The target is 3-dehydroquinate dehydratase from Enterobacterales, possibly just one domain of it: MRMPAGVKVIMSNHDFHKTPAQEDIIYRLRRMQDLGADLPKIAVMPQSPQDVLTLLAATLTMKEKYATRPLITMSMANPWR

The starting binder is an antibody Fv, numbered sequentially along each chain: VH: QVQLVQSGAEVKKPGSSVKVSCKASGGSFRNRVYSWVRQAPGQGLEWMGWIVPLRGRTNYAQKFQGRVIITADESSNTAYMELNSLKSEDTAVYYCAKDGMDFGDSSTSDDDLQDMIWGQGTMVTVSS VL: DIVLTQTPLSLPVSLGDQASISCRSSQSLLYHENINLLHWYLQKPGQSPKLLIYKASNRASGVPDRFSGSGSGTDFTLKISRVEAEDLGVYFCSQDVNPKDITFGAGTKLELK

Co-folded model of the target and the binder:
């Protein structure tokens, strides 16, 4: 099926088991942007509160250095509970 | 295991077109990047373009803009590369290759590119 | 275009030798911090290319530890500590820093003396 003109593309990368290293999260988001995603998205599973901070730091760096479009970054659980 | 199986060898005349197929099996199709790369006899590798079957996004190398069309059919898990206005210098083996990064399913590995898989190649000979 | 220059173009060896192949880029391949998007492939005679090293220094699955990659920015090296018969073929470096400008080196043929 051909994509109609003007259709926005969401690309999602998921890790249902862990949170990748900060550099890898940035790589994946930036690569999705490079491949034409209009809304790069990553969702990862935290195993500790540090993993949430890792995702937030990656999000900030991506937004400040590389992002040319909106992002979605999601930590899929609340590790403080 | 993921495999990429390409269509058979073709002999073409100058000015004609060729369409090579690349069928993926054993894994997700729509959520990956598929590249087409060619290799003239005794020569190096030359990237032609890629497609993300999800939404049909493509990008073509500048050299092939206007002559190459890369498409994907999700119902058959098959990517296609069509090259128009063939010349003798287009004689080459044409490869499809799958990038390891997945856009729709979880990855538990930091090594997405380690799953880079190439098809067996399709010889296209352009001669009068 | 980003140009990758491989040296040497032909590398005659004896089995058991160490081998070293260089790939020099016309532009930095640094994508983010310690991530360099420079990859190495081996193409054995009559076969399609197979990935050996990705992101400059990471061995692909199933690649023996006698293969190692190093380098950053514009200068990269592939080393084979002890060449075996199965290692013969043509080695290519490639880069995909900009997905609209994917390029390959010309290749280095590793062959017996």
């Amino acid at each position: 099926m051909r994509m109609p003109a003007g259709v926005k593309v969401i690309m999602s990368n998921h890790d249902f088991h862990k949170t990748p290293a900060q550099e890898d999260i940035i790589y994946r988001l930036r690569r999705m942007q490079d491949l034409g995603a209009d809304l790069p998205k990553i969702a990862v599973m935290p195993q500790s509160p540090q993993d949430v901070l890792t995702l937030l730091a990656a999000t900030l760096t991506m937004k400040e250095k590389y992002a040319t479009r909106p992002l979605i970054t999601m930590s899929m659980a609340n590790p403080w509970r | 295991q993921v495999q990429l199986v390409q269509s058979g060898a073709e002999v073409k005349k100058p000015g004609s077109s060729v369409k090579v197929s690349c069928k993926a099996s054993g894994g997700s199709f729509r959520n990956r990047v598929y590249s087409w790369v060619r290799q003239a006899p005794g020569q190096g590798l030359e990237w032609m373009g890629w497609i993300v079957p999800l939404r049909g996004r493509t990008n073509y190398a500048q050299k092939f803009q206007g002559r190459v069309i890369i498409t994907a059919d999700e119902s058959s898990n098959t990517a296609y590369m069509e090259l128009n206005s063939l010349k003798s210098e287009d004689t080459a083996v044409y490869y499809c290759a799958k990038d390891g990064m997945d856009f729709g399913d979880s990855s538990t590995s930091d090594d997405d590119l380690q799953d880079m898989i190439w098809g067996q190649g399709t010889m296209v000979t352009v001669s009068s | 275009d980003i140009v990758l220059t491989q040296t040497p173009l032909s590398l005659p060896v004896s089995l058991g030798d160490q081998a070293s192949i260089s790939c020099r880029s016309s532009q930095s391949l640094l994508y983010h911090e310690n991530i360099n998007l420079l990859h190495w492939y081996l193409q054995k005679p009559g076969q399609s290319p197979k990935l050996l090293i990705y992101k400059a220094s990471n061995r692909a699955s199933g690649v023996p530890d006698r293969f190692s990659g190093s380098g950053s920015g514009t200068d990269f090296t592939l080393k084979i500590s002890r060449v075996e018969a199965e290692d013969l073929g043509v080695y290519f470096c490639s880069q995909d820093v900009n997905p609209k400008d994917i390029t390959f080196g010309a290749g280095t043929k590793l062959e017996l003396k």

Nothing here has been tested at the bench: the structures and all the effects on binding are a model's predictions.

We begin with heavy-chain D110->E + light-chain P99->V, and predicted affinity is higher. In CDR-L3, the proline meets only target D34, whereas valine also reaches R31 and L35 on the same helix. In CDR-H3, glutamate gives up the aspartate's salt bridge to target R28 and stays near the like-charged D24. The valine's broader contact is the more natural explanation, although the two arrive together. We carry both forward, and this design becomes the parent, the one we edit and compare against.

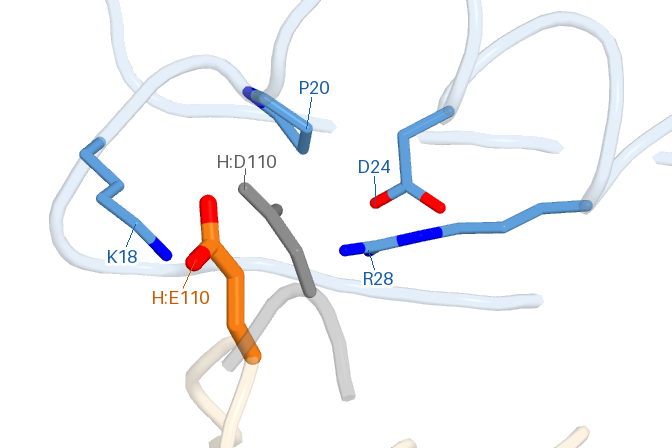
Heavy-chain D110->E with target K18, P20, D24 and R28; close-ups show the old side chain in gray, the new one in orange and target residues in blue. Dashes in these pictures mark polar contacts in a single prediction; the text follows the consensus of the predictions, so the two can differ.

Next, heavy-chain S107->H + light-chain V97->R leaves computed binding about level. Histidine in CDR-H3 rests against target F16, as serine does. Arginine in CDR-L3 loses the valine's backbone hydrogen bond to target R31 and puts a positive charge near R30, with no evident net cost. The parent stays.

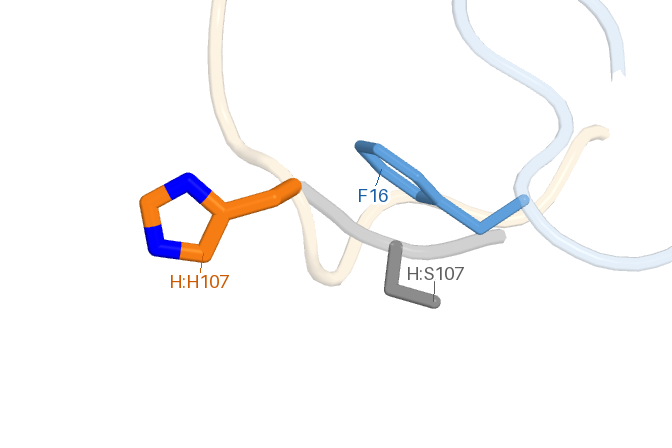
Heavy-chain S107->H beside target F16, with the old binder laid onto the new pose.

Heavy-chain L54->Y + D105->S ranks about the same as the parent. In CDR-H2, tyrosine turns a glancing contact with target V9 into real packing. In CDR-H3, serine makes a backbone hydrogen bond to target H14, which aspartate only brushes. These added contacts bring no clear predicted gain, so we keep neither substitution.

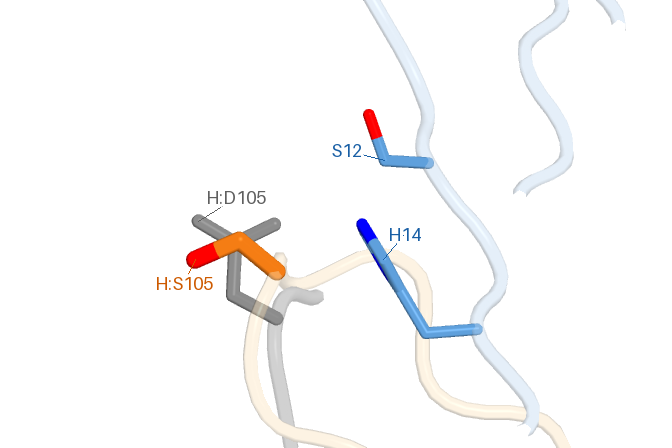
Heavy-chain D105->S with target S12 and H14.

With heavy-chain T108->Y + light-chain V99->W, computed binding goes down sharply. Position 108 in CDR-H3 actually gains a backbone pairing with target H14. Tryptophan, however, retains only target D34 and loses the valine's contacts with R31 and L35. Perhaps the indole is too large to settle against the helix there, though the tyrosine may share the blame.

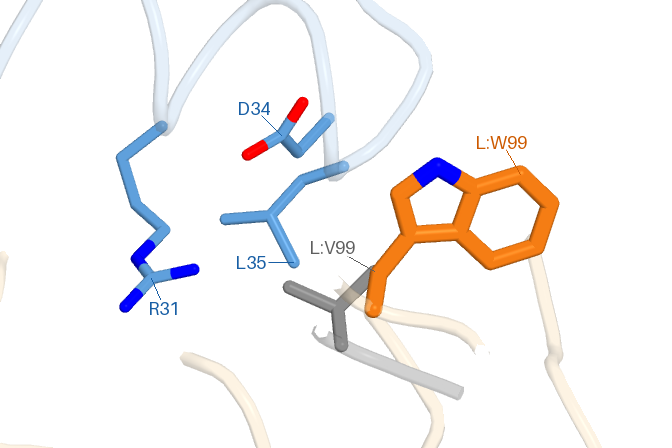
Light-chain V99->W with target R31, D34 and L35.

Heavy-chain G104->V + light-chain I35->F is inferior by the score. Glycine in CDR-H3 pairs its backbone with the target strand at S12, and valine loses that pairing, possibly because its branched side chain crowds the approach. Phenylalanine in CDR-L1 adds target D24 to the isoleucine's contacts with E23 and Y27, but nearby light-chain Y31 loses its hydrogen bond to the backbone of target R31. Either substitution could be responsible.

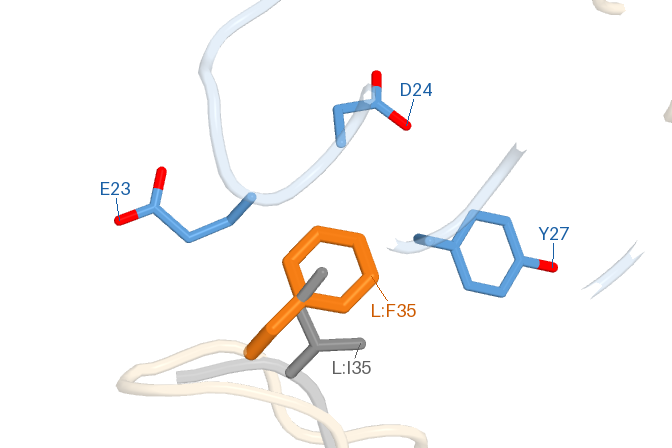
Light-chain I35->F with target E23, D24 and Y27.

Now take heavy-chain S107->D + S109->T, where predicted affinity is essentially unchanged. Aspartate stays against target F16 and adds hydrogen bonds to its backbone and to H17, while heavy-chain T108 engages target N13 and H14. Threonine 109 loses the serine's faint contact with target D15. The new aspartate lies near that same acidic residue, so repulsion may offset the gains. We stay with the parent.

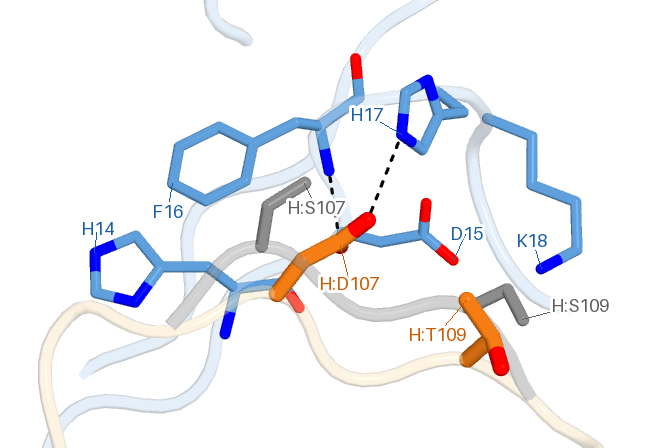
Heavy-chain S107->D + S109->T along target H14, D15, F16, H17 and K18.

Heavy-chain D102->S + light-chain Y31->W ranks far worse. Serine preserves the CDR-H3 backbone hydrogen bond to target N13, so our attention goes to CDR-L1. There, tyrosine lies against target Y27, R30 and R31 and hydrogen bonds to D34 and the R31 backbone. Tryptophan still packs against the helix and keeps a backbone bond to R30, but loses the bonds to D34 and R31. The inference is that an aromatic ring alone falls short, and the tyrosine's shape and hydroxyl matter.

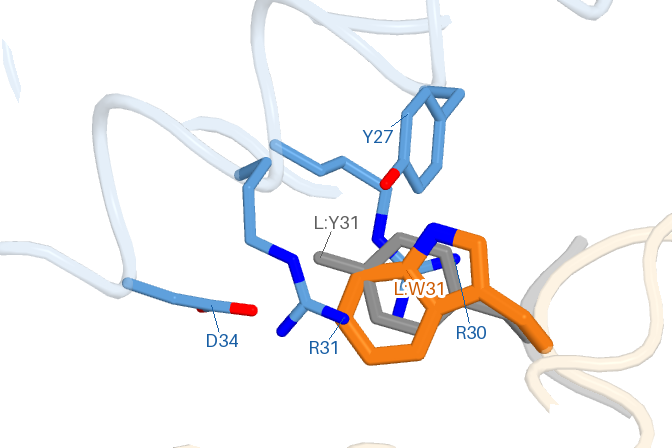
Light-chain Y31->W with target Y27, R30, R31 and D34.

For heavy-chain S106->G + light-chain V97->S, computed binding holds steady. Where serine grazes target H14, glycine forms a backbone hydrogen bond, and heavy-chain S107 and T108 gain bonds along the same stretch. Meanwhile, light-chain positions 97, 31 and 99 all loosen their hold on target R31, and light-chain K55 loses a salt bridge to target D24. Gains on one chain may cancel losses on the other, and the parent stands.

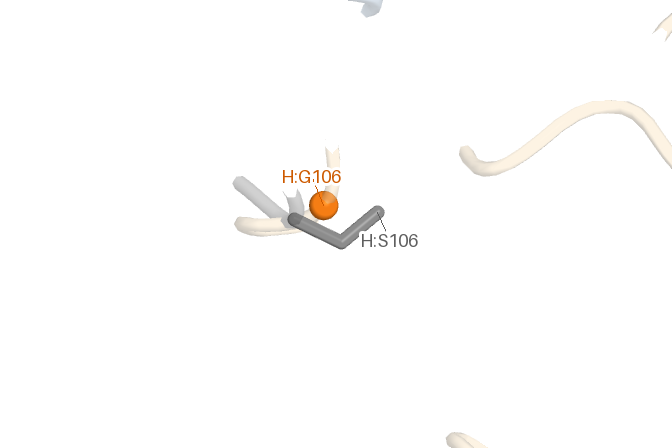
Heavy-chain S106->G, with no target residue close enough to be drawn.

Heavy-chain D102->Y + D105->T is on a par with the parent by the score. Tyrosine gives up the backbone hydrogen bond to target N13, while threonine sits more closely against target H14 than aspartate does. Neither acidic side chain appears essential, which strengthens our suspicion of the tryptophan in the earlier step that changed position 102. We leave this pair behind.

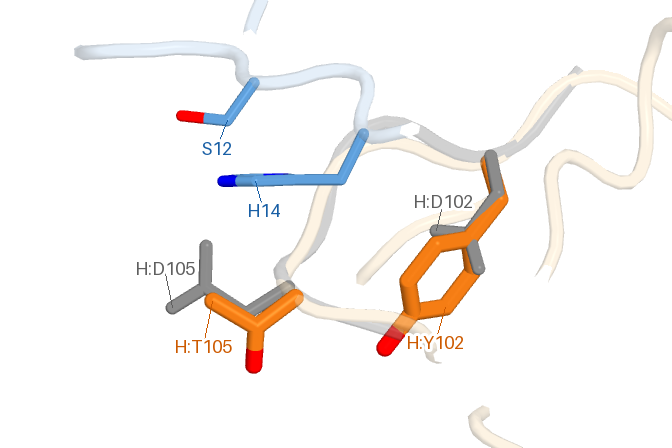
Heavy-chain D102->Y + D105->T with target S12 and H14.

Heavy-chain S107->Q + light-chain L37->A is expected to hurt a great deal. Leucine in CDR-L1 presses against the ring of target Y27, and the much shorter alanine loses that contact. Glutamine eases away from target F16, and heavy-chain D102 loses its bond to target N13. Since position 107 has tolerated both histidine and aspartate, the missing hydrophobic bulk at light-chain 37 is the likelier cause.

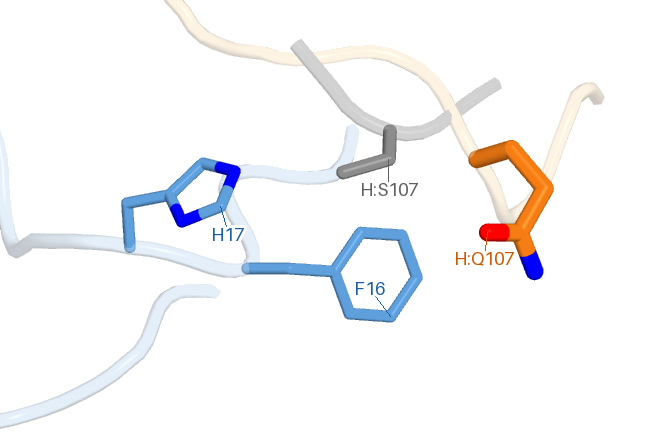
Heavy-chain S107->Q with target F16 and H17.

With heavy-chain G104->D + D105->W + S106->N + light-chain L37->P, predicted affinity is lower. CDR-H3 rearranges: position 104 loses its backbone pairing with target S12, while tryptophan pairs with S12 and H14 and reaches M32. Asparagine hydrogen bonds to target H14 and contacts F16. But proline only skims target Y27, and heavy-chain D102 and light-chain Y31 each lose a hydrogen bond. We cannot separate these effects, though losing the leucine again accompanies a decline.

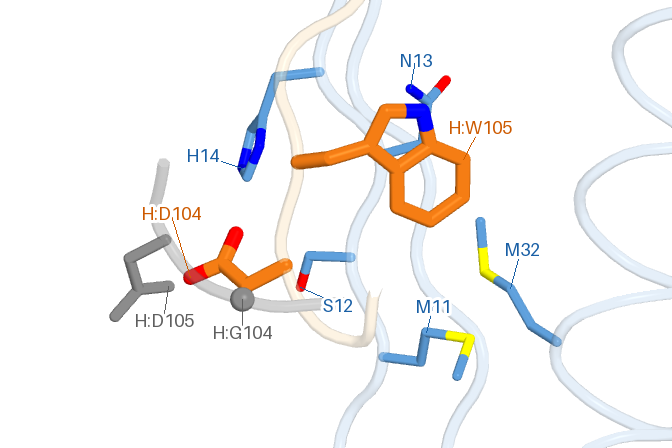
Heavy-chain G104->D + D105->W with target M11, S12, N13, H14 and M32, the old binder laid onto the new pose.

Heavy-chain V33->M + W50->A + R55->Y + R57->G makes no clear difference to computed binding. Methionine in CDR-H1 keeps the contact with target L35. In CDR-H2, alanine loses the tryptophan's contact with that leucine, and glycine loses the arginine's with target G36. Tyrosine, though, extends along the target strand from V9 to M11 and hydrogen bonds to the backbone of I10 and S12. This side of the interface seems able to trade one set of contacts for another. The parent remains.

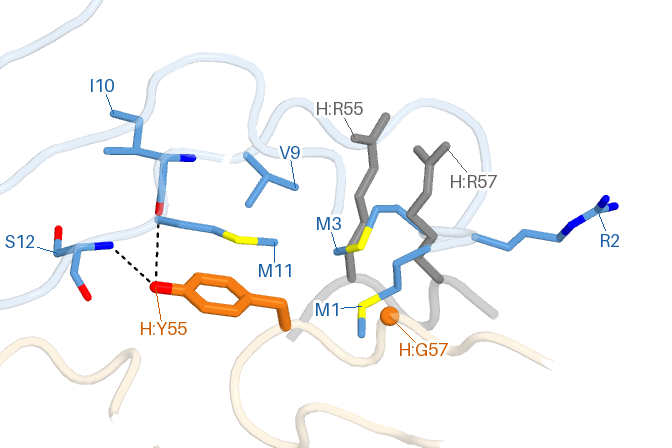
Heavy-chain R55->Y + R57->G with target M1 to M3 and V9 to S12.

Heavy-chain G104->S + S107->T ranks level with the parent and is not kept. Serine retains the backbone pairing with target S12 and adds a backbone bond to H14, while threonine has a lighter contact with target F16. Compare valine and aspartate at 104, which both lose the pairing. The position apparently needs a small residue, though not strictly glycine.

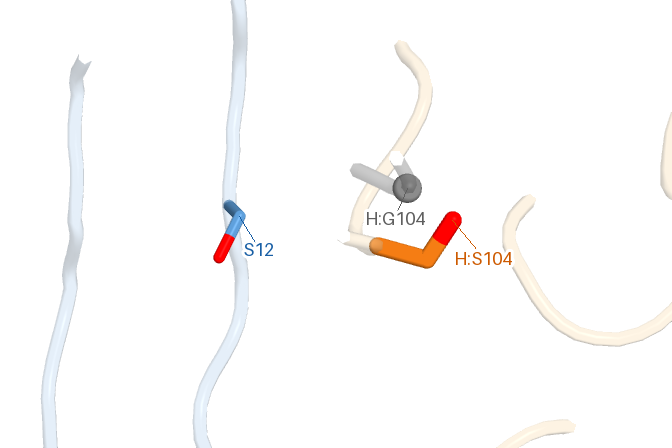
Heavy-chain G104->S beside target S12.

Light-chain Y31->E + D96->S is far inferior by the score. Glutamate makes a salt bridge to target R30 but surrenders the tyrosine's packing and hydrogen bonds. In CDR-L3, serine loses the aspartate's salt bridge and backbone bond to target R31. Heavy-chain D99 takes up that arginine, yet heavy-chain D102 and G104 lose their bonds to the target strand. The new charge pairs seem a poor replacement for a close fit to the helix.

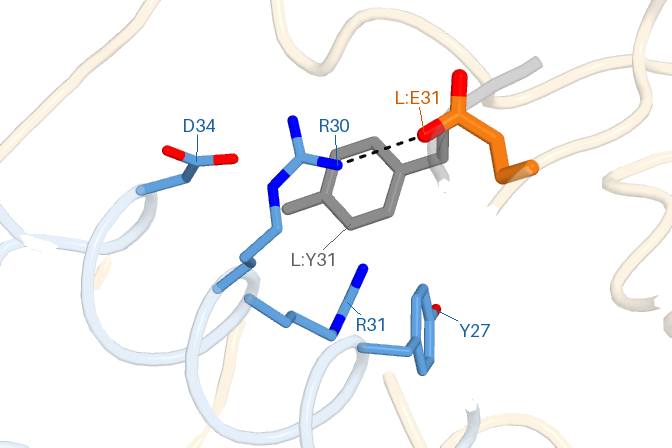
Light-chain Y31->E with target Y27, R30, R31 and D34.

Predicted affinity is much lower for heavy-chain V52->Y + D105->S + light-chain Y31->E + H32->M. Tyrosine in CDR-H2 makes fuller contact with target M11, and serine 105 stays peripheral. Methionine in CDR-L1 trades the histidine's hydrogen bond to target Y66 for packing against I26, Y27 and Y66. Glutamate again offers only the salt bridge to target R30, and heavy-chain G104 again loses its pairing with target S12. Replacing light-chain Y31 is the common thread with the previous step, even with light-chain D96 intact here.

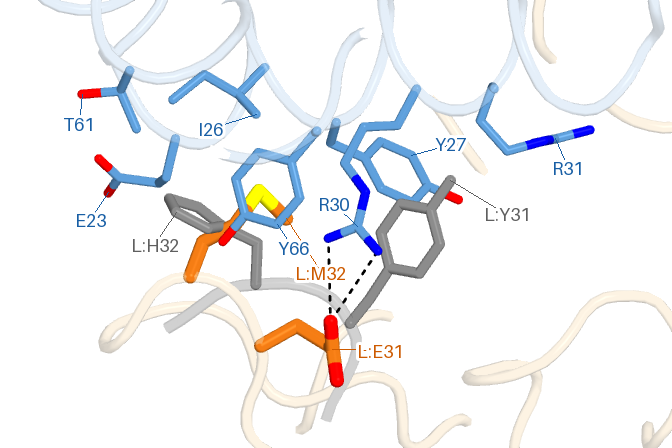
Light-chain Y31->E + H32->M with target E23, I26, Y27, R30, R31 and Y66.

Heavy-chain R55->N + E110->D is expected neither to help nor to hurt. Asparagine keeps the arginine's contact with target V9, loses M3 and hydrogen bonds to the L35 backbone. The restored aspartate sits near target D15, another like charge. That this reversal is tolerated hints that light-chain V99 supplied our opening gain, although the asparagine complicates the comparison. The parent is unchanged.

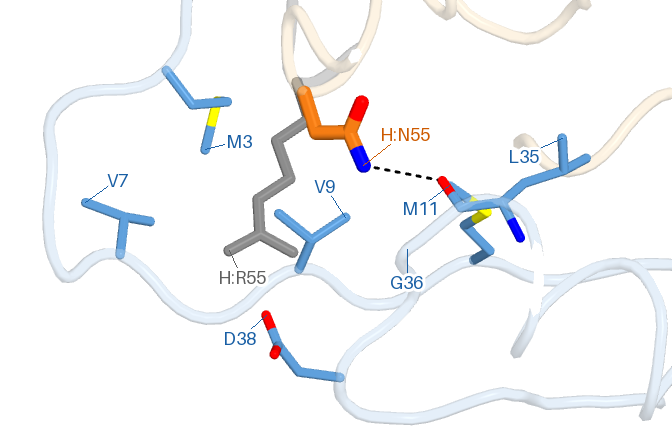
Heavy-chain R55->N with target M3, V9, M11, L35 and G36.

With heavy-chain V52->L + light-chain H32->V, computed binding goes up. The longer leucine settles against target M11, which valine hardly reaches. At light-chain 32, valine gives up the histidine's contact with target E23 and hydrogen bond to Y66, and nestles among I26, Y27 and Y66. Both substitutions put nonpolar side chains against largely nonpolar surfaces. Tyrosine and methionine made similar contacts earlier, where the loss of light-chain Y31 may have masked any benefit. This pair gives us a new parent.

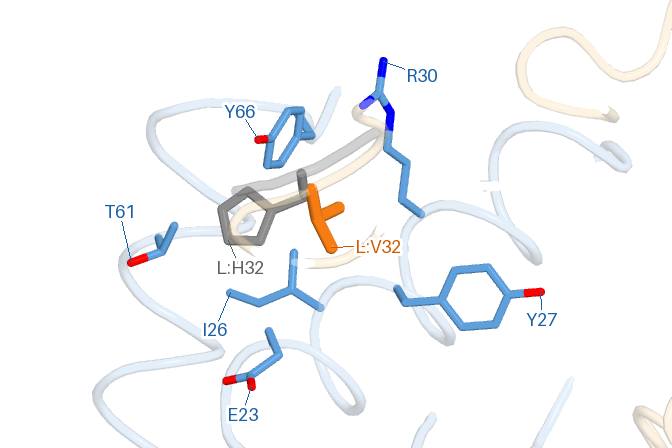
Light-chain H32->V with target E23, I26, Y27, R30 and Y66.

Heavy-chain R55->N + F103->Y + S106->G + D115->R is superior by the score, and we keep all four. In CDR-H3, tyrosine preserves the backbone pairing with target S12 and the packing against M32 and L35, while exchanging M11 for R31. Glycine 106 again bonds to target H14 through its backbone, and heavy-chain S107 and T108 gain bonds to target F16 and R28, respectively. Asparagine makes less contact than the arginine it replaces, and position 115 has no lasting contact before or after. A better-seated CDR-H3 is a plausible explanation, but R55->N and S106->G each appeared earlier in neutral pairs, so no single substitution earns the credit.

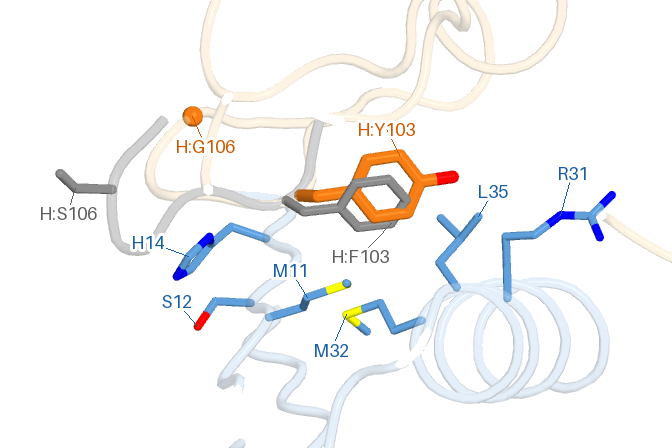
Heavy-chain F103->Y + S106->G with target M11, S12, H14, R31, M32 and L35.

That design is the best overall. It ranks far better than the start, and its interface is predicted with confidence. It carries heavy-chain V52->L + R55->N + F103->Y + S106->G + D110->E + D115->R and light-chain H32->V + P99->V.

Here is its sequence: VH: QVQLVQSGAEVKKPGSSVKVSCKASGGSFRNRVYSWVRQAPGQGLEWMGWILPLNGRTNYAQKFQGRVIITADESSNTAYMELNSLKSEDTAVYYCAKDGMDYGDGSTSEDDLQRMIWGQGTMVTVSS VL: DIVLTQTPLSLPVSLGDQASISCRSSQSLLYVENINLLHWYLQKPGQSPKLLIYKASNRASGVPDRFSGSGSGTDFTLKISRVEAEDLGVYFCSQDVNVKDITFGAGTKLELK

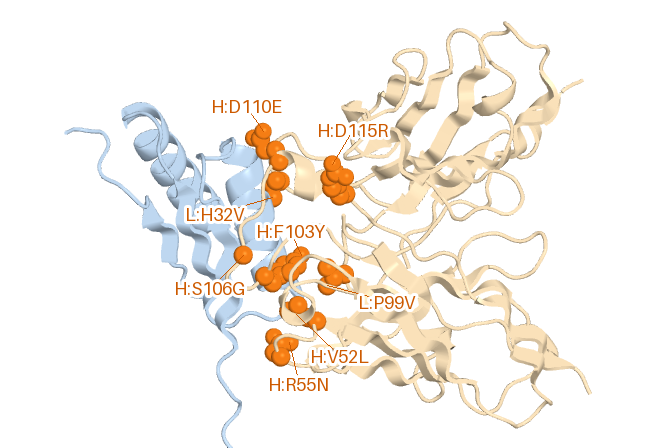
The whole final complex, with the target in pale blue, the binder in pale orange and side chains that differ from the start as orange spheres.

So what does this target want? On the helix running from E23 to L35, the predictions favor a close fit from the light chain. That means tyrosine at 31, for packing and hydrogen bonding together, leucine at 37 against target Y27, and aspartate at 96 opposite target R31. Compact nonpolar side chains suit the flanks, with valine at 32 among target I26, Y27 and Y66, and valine at 99 beside R31, D34 and L35.

Along the target strand from S12 to H14, the predictions favor backbone hydrogen bonds from heavy-chain CDR-H3. The best design has a small residue at 104, glycine at 106 and an aromatic ring at 103 reaching target M32 and L35, with heavy-chain L52 covering target M11. Heavy-chain positions 55, 102, 105 and 107 appear more forgiving.

Because the substitutions always come in groups, the warnings are inferences too. The predictions argue against replacing light-chain Y31 with tryptophan or glutamate, against alanine or proline at light-chain 37, against tryptophan at light-chain 99, and against valine or aspartate at heavy-chain 104. They favor keeping the fit to both helix and strand over trading it for a new salt bridge or hydrogen bond.